# Fitting a nanobody to a DUF6894 protein, change by change

The surface this nanobody covers spans strands, loops and helices of a DUF6894 domain-containing protein from Hyphomicrobiales. It mixes hydrophobic leucines, valines and phenylalanines with acidic side chains and a few arginines. Every structure and outcome here comes from prediction, not measurement.

Target sequence: MPRYFFATRVGADLLPDPEGRTLRDADEAWEVARNLIREVLRESGPTSRLLSAILEVTDEAGEIVFEFPFSEAVVPPGEPGGTLH

Starting nanobody: QVQLQESGGGLVQAGGSLRLSCTTSGFSSLLFISSWFRQAPGEEREFVGAINDISGSTDYADSVKGRFTISRDNAKNTFYLQMNSLKTEDTAVYYCAKTGLLDIPTSPSDYKYWGQGTQVTVSS

Here is the predicted structure of the unmutated complex.
Amino acid sequence: MPRYFFATRVGADLLPDPEGRTLRDADEAWEVARNLIREVLRESGPTSRLLSAILEVTDEAGEIVFEFPFSEAVVPPGEPGGTLH
Amino acid sequence: QVQLQESGGGLVQAGGSLRLSCTTSGFSSLLFISSWFRQAPGEEREFVGAINDISGSTDYADSVKGRFTISRDNAKNTFYLQMNSLKTEDTAVYYCAKTGLLDIPTSPSDYKYWGQGTQVTVSS
């Protein structure tokens, strides 16, 4: 199973994920990233400083698999294309 | 799951120094505040100090200000408490804690993840 690293970028600063996590695939990594960000936004509130942050997800080779802007985890309930149920 | 582990506690003479370490495993890249608390027997956990892992900003309890320093090594998922000029009143179990809040909180209830504690004993 591949390993993914979830670093958080806030402006010029980076909080790395030196340990990473072994996940099934990139689709699971995406779901994990979304859920982690939503929990942080729930705890801290979606302030402008936090919404400008980006979760950078890389593989063991250091290649970017995807980037997840924190602002993209904020999806109003019930909108078309939003979360089912 | 996030796990925290303290190390470096022990017995030290008054006026001495000790350095504690806290190593984090799990998804620590979204836990922005790293903090130290302490608890003497029969007392509540007391805020010692904290560091914002992103900005490096720190805050300390008045009782330790100027004697204790918090630092971090984000590449090792580790943060530290350097304790200098130790007094017998510093005797306690020291706990590391982390939270995903953006600004340093001082209440134990604001911290989601905790270590198991390490004993520091300061003898005269």

Numbering runs sequentially along each chain, not by an antibody scheme. All changes are in the binder, and each design builds on the best design so far.

## S55->D + L102->Y

Q: Could you say whether S55->D + L102->Y is favourable for binding?

A: Yes, it is predicted to be, and both changes carry forward. In CDR3, Y102 keeps leucine's contacts with target R49 and L50 and adds a backbone hydrogen bond to target S44. In CDR2, S55 has no steady partner, while D55 grazes target D13 and R49. Either change could supply the gain.

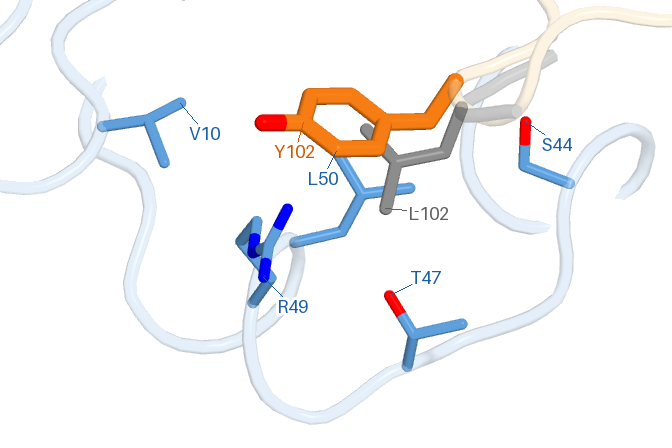
L102->Y near target S44, R49 and L50, with the old side chain gray, the new one orange and target residues blue. In every panel, a dashed line is a polar contact in that particular model; the discussion ignores those that don't recur across predictions.

## G26->I + L101->T

Q: Would the binder bind better or worse after G26->I + L101->T?

A: Far worse, by prediction. In CDR1, I26 trades glycine's backbone hydrogen bond to target E19 for contact with target R21. In CDR3, T101 loses leucine's contact with target E43 and gains a backbone bond to target S44, while binder Y102 loses its own. Side chains that branch near the backbone may suit these loops poorly.

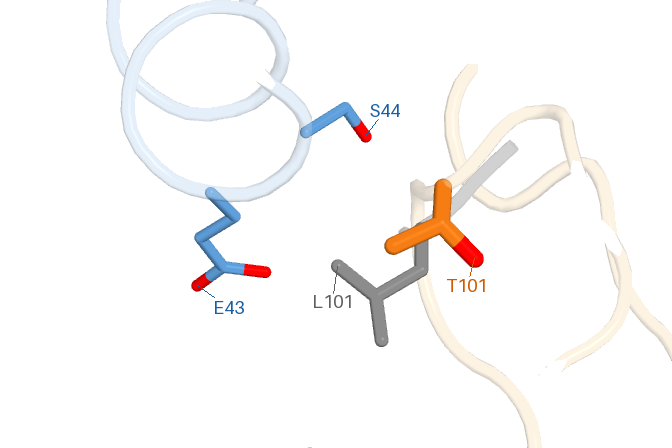
L101->T beside target E43 and S44.

## F27->Y + D53->L + G100->R

Q: I'm worried F27->Y + D53->L + G100->R might wreck binding. Should I be?

A: No, binding is expected to improve, and all three changes stay. Y27 in CDR1 gives up target F6, D17 and L36, keeps R21 and forms a backbone hydrogen bond to E19. L53 in CDR2 meets target L15 as aspartate does, plausibly a better hydrophobic match. In CDR3, R100 replaces glycine's faint contacts by leaning on target E39 and V40, though near the like-charged R21. No single change can take the credit.

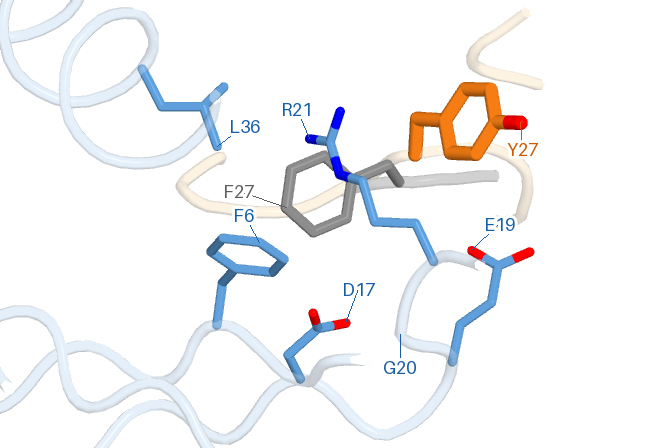
F27->Y among target F6, E19, R21 and L36.

## S28->R + F32->M + R100->Y

Q: Does S28->R + F32->M + R100->Y improve binding, or is it a liability?

A: It's a large predicted liability. In CDR1, R28 swaps a light touch on target E19 for a salt bridge with E39. Binder F32 nestles against target T8, L15, V40 and F70, whereas M32 reaches only L50. Y100 keeps target V40 and moves from E39 to E43. Losing the ring at 32 may outweigh the new bridge.

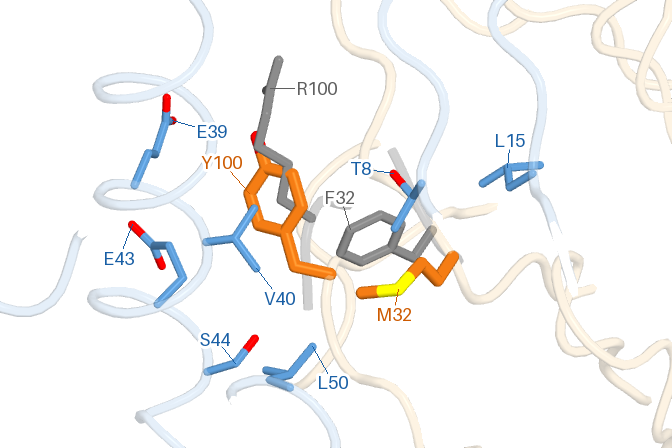
R100->Y and F32->M with target T8, L15, V40, E43 and L50.

## Y27->F + L53->A + Y102->L

Q: Is Y27->F + L53->A + Y102->L a favourable move?

A: No, it is modelled as unfavourable. F27 contacts target F6, R21, V32 and L36, but the backbone bond to E19 disappears, and L102 loses the one to target S44. The short A53 hardly reaches target L15. The extra hydrophobic contact at 27 apparently fails to compensate.

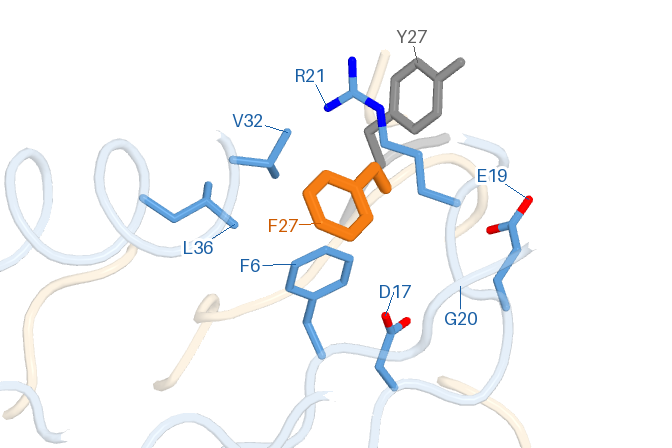
Y27->F near target F6, E19, R21, V32 and L36.

## F32->Y

Q: Would binding be better or worse after F32->Y?

A: Neither, it is predicted to be similar, so F32 stays. Tyrosine still rests against target T8, L15 and V40, gaining a hydrogen bond to T8 and losing F70. The site seems to accept a hydroxyl on the ring without rewarding it.

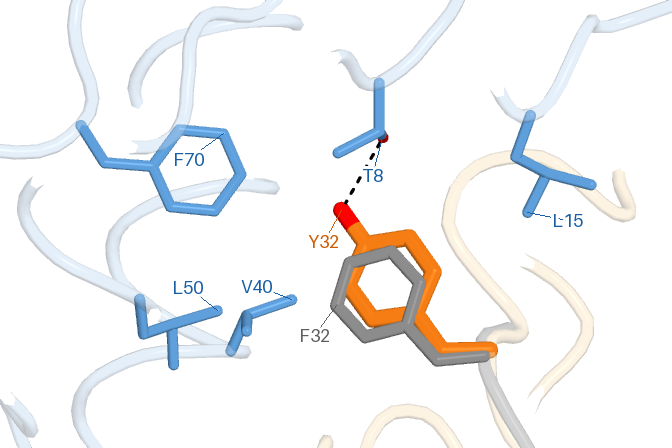
F32->Y among target T8, L15, V40 and F70.

## F32->Y + R100->Y + Y102->Q

Q: Should I worry that F32->Y + R100->Y + Y102->Q might wreck binding?

A: Yes, binding is predicted to worsen sharply. Q102 has no stable contact where tyrosine holds target S44, R49 and L50. Y32 bonds to target T8 but leaves V40 and F70, and Y100 exchanges target E39 for E43. Since F32->Y alone is neutral, suspicion falls on the other changes or the combination.

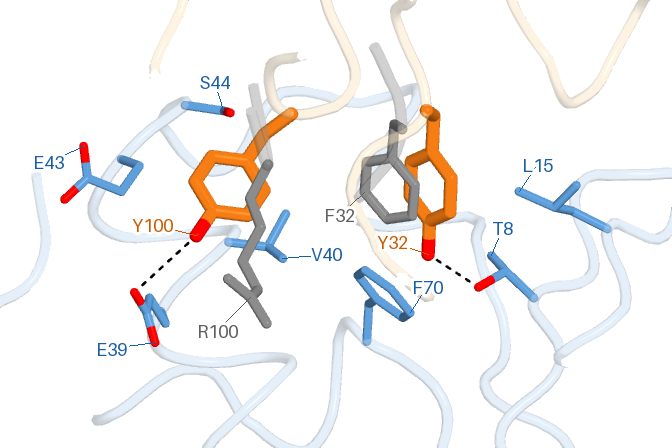
F32->Y and R100->Y with target T8, L15, E39, V40 and E43.

## F32->E

Q: Is F32->E an improvement or a liability?

A: It's a severe liability in the prediction, which no longer places the binder reliably, so the new contacts can't be read. Glutamate probably pays heavily for bringing a charge into the largely hydrophobic patch of target T8, L15, V40 and F70.

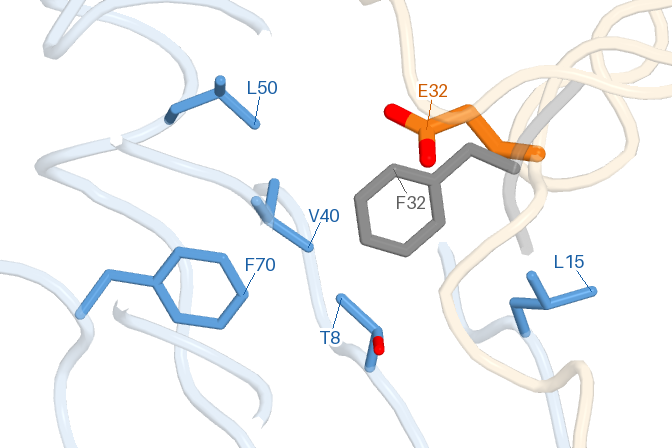
F32->E with target T8, L15, V40 and F70.

## Y27->F + Y102->L

Q: Would you call Y27->F + Y102->L favourable for binding?

A: No, the computed effect is unfavourable. F27 again gains target F6, V32 and L36, and L102 keeps target R49 and L50, but the backbone bonds to target E19 and S44 vanish. Binder L53 is intact this time, so at least one of these tyrosines appears to matter.

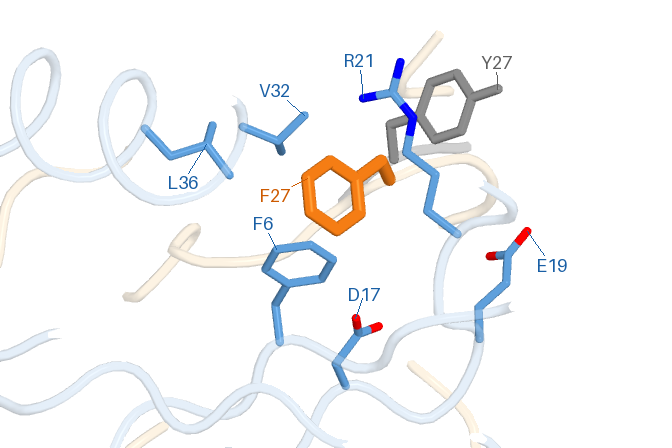
Y27->F beside target F6, E19, V32 and L36.

## S28->N + Y102->K

Q: Does the binder do better or worse with S28->N + Y102->K?

A: Much worse, according to the prediction, and its pose shifts. N28 loses serine's slight contact with target E19. K102 hydrogen-bonds to target S44 and touches T47, but abandons R49 and L50. A positive lysine may be a poor neighbour for that arginine, though its effect isn't isolated.

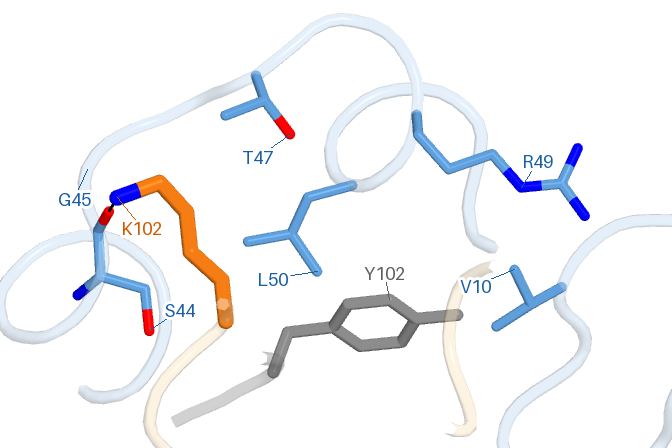
Y102->K near target S44, T47, R49 and L50.

## I54->H + L101->Y

Q: I'm worried about what I54->H + L101->Y does to binding. Should I be?

A: Yes, predicted binding falls steeply. In CDR2, H54 keeps isoleucine's contacts with target V10, D13 and L15 and adds hydrogen bonds to the V10 and D13 backbone. Y101 retains target E43 but loses S44, and binder Y27 loses its bond to target E19. These contacts don't readily explain so large a drop.

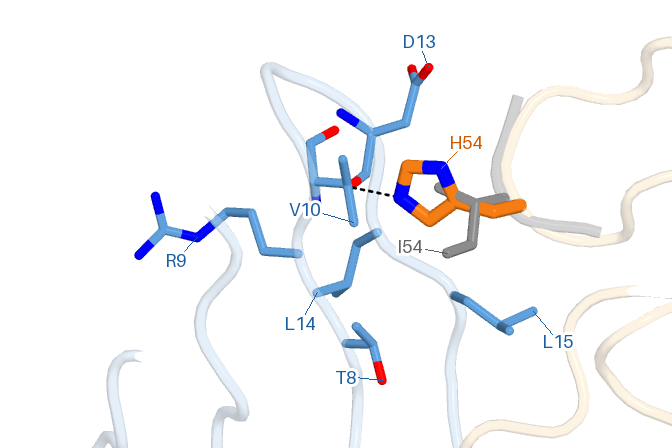
I54->H against target V10, D13 and L15.

## L30->D

Q: Does L30->D help binding or hurt it?

A: Neither, it is modelled as neutral, and L30 stays. This CDR1 leucine lies against target L36, I37, V40 and L55, while aspartate only brushes L36 and V40. Binder Y27 picks up target F6 and D17, which might offset the lost hydrophobic contact.

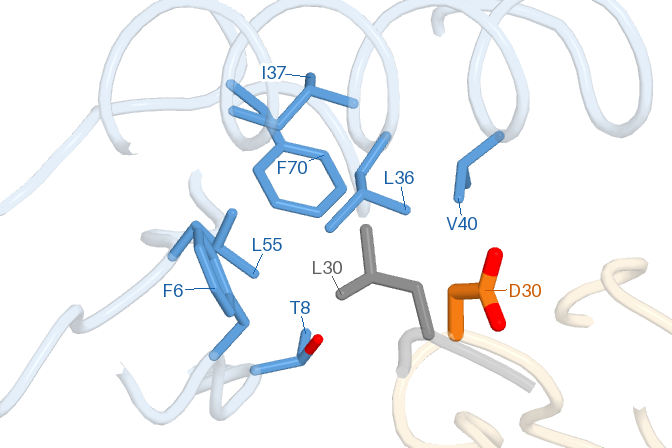
L30->D near target L36, I37, V40 and L55.

## R100->T

Q: Could you say whether R100->T is a favourable change?

A: It is predicted to be unfavourable. Threonine keeps target V40, drops E39, hydrogen-bonds to E43 and makes a backbone bond to S44. The like-charge pairing with target R21 goes too. The cost may lie elsewhere, as binder Y27 and S29 lose their bonds to target E19 and D17, although S29 finds others.

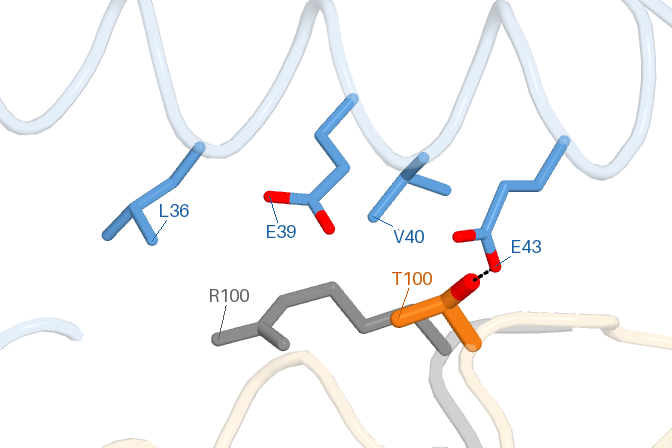
R100->T beside target E39, V40 and E43.

## R100->N

Q: Would the binder bind better or worse after R100->N?

A: Better, by prediction, making this the best design so far. Asparagine leaves target E39 and settles against V40 and E43, with no positive charge near R21. Threonine also removes that charge, so charge can't be the whole story. Asparagine may fit with less disturbance, since binder Y27 keeps its bond to target E19.

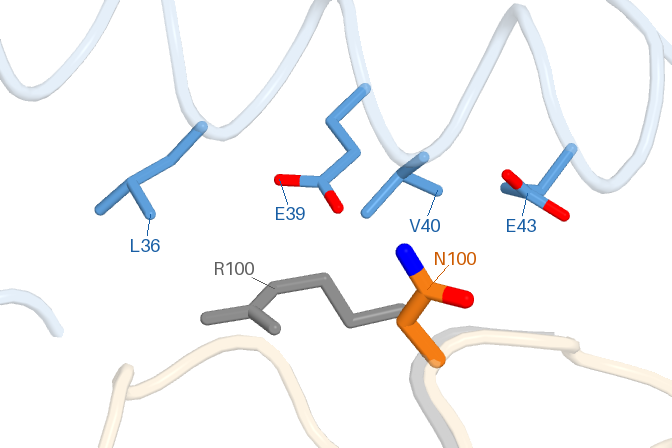
R100->N beside target E39, V40 and E43.

## G26->H + S29->E

Q: Is there reason to fear that G26->H + S29->E wrecks binding?

A: No, predicted binding is about the same, and neither change is kept. H26 preserves glycine's backbone bond to target E19. Also in CDR1, S29 only skims target F6, D17 and L36, while E29 sits near the like-charged target E39 at no evident net cost.

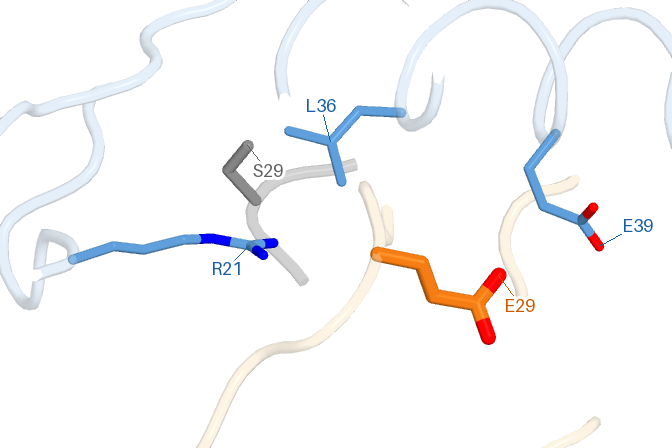
S29->E near target R21, L36 and E39, with the old binder laid onto the new pose.

## Y27->R + L30->M + F32->N

Q: Does Y27->R + L30->M + F32->N improve binding, or is it a liability?

A: It's a major predicted liability, leaving no trustworthy pose. Before the changes, Y27 bonds to target E19, while L30 and F32 cover the hydrophobic surface around target V40. A small polar residue at 32 is a plausible culprit, echoing F32->E, but the other changes may contribute.

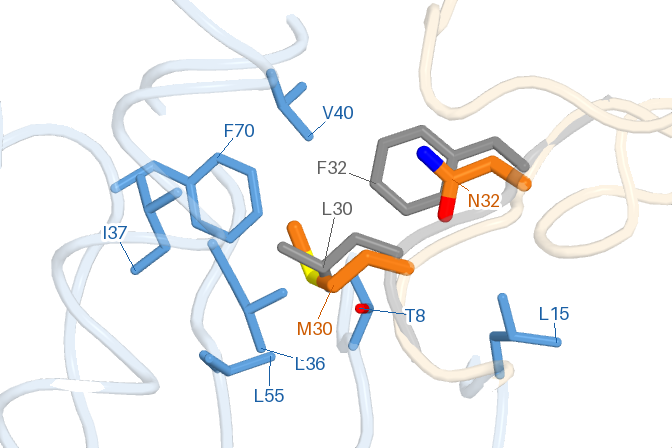
L30->M and F32->N with target T8, L15, L36, V40 and F70.

## The best design and what this target wants

The best design overall carries F27->Y + D53->L + S55->D + G100->N + L102->Y and is predicted to bind far better than the start.

Final sequence: QVQLQESGGGLVQAGGSLRLSCTTSGYSSLLFISSWFRQAPGEEREFVGAINLIDGSTDYADSVKGRFTISRDNAKNTFYLQMNSLKTEDTAVYYCAKTNLYDIPTSPSDYKYWGQGTQVTVSS

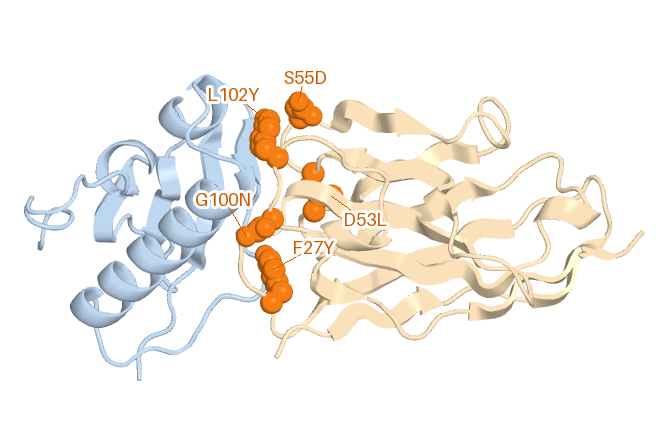
The whole final complex, with the target pale blue, the binder pale orange and side chains that differ from the start as orange spheres.

The predictions favour an aromatic ring at binder position 32, phenylalanine or tyrosine, against target T8, L15 and V40. At 100, facing target V40 and E43, they prefer asparagine to arginine, and arginine to threonine. They also favour the tyrosine pair at 27 and 102, with backbone bonds to target E19 and S44.

Around these, binder L53 and I54 cover target L15, L101 meets target E43 and S44, and K112 forms salt bridges with target E39 and E43. Keeping them is reasonable, although none is tested alone. Binder L30 looks central yet tolerates aspartate.

The clearest thing to avoid is an acidic residue at 32. Combinations that remove that ring, replace L101 or Y102, or put tyrosine at 100 also fare poorly. An added hydrogen bond or salt bridge is no guarantee of better predicted binding, especially when existing contacts are lost along the way.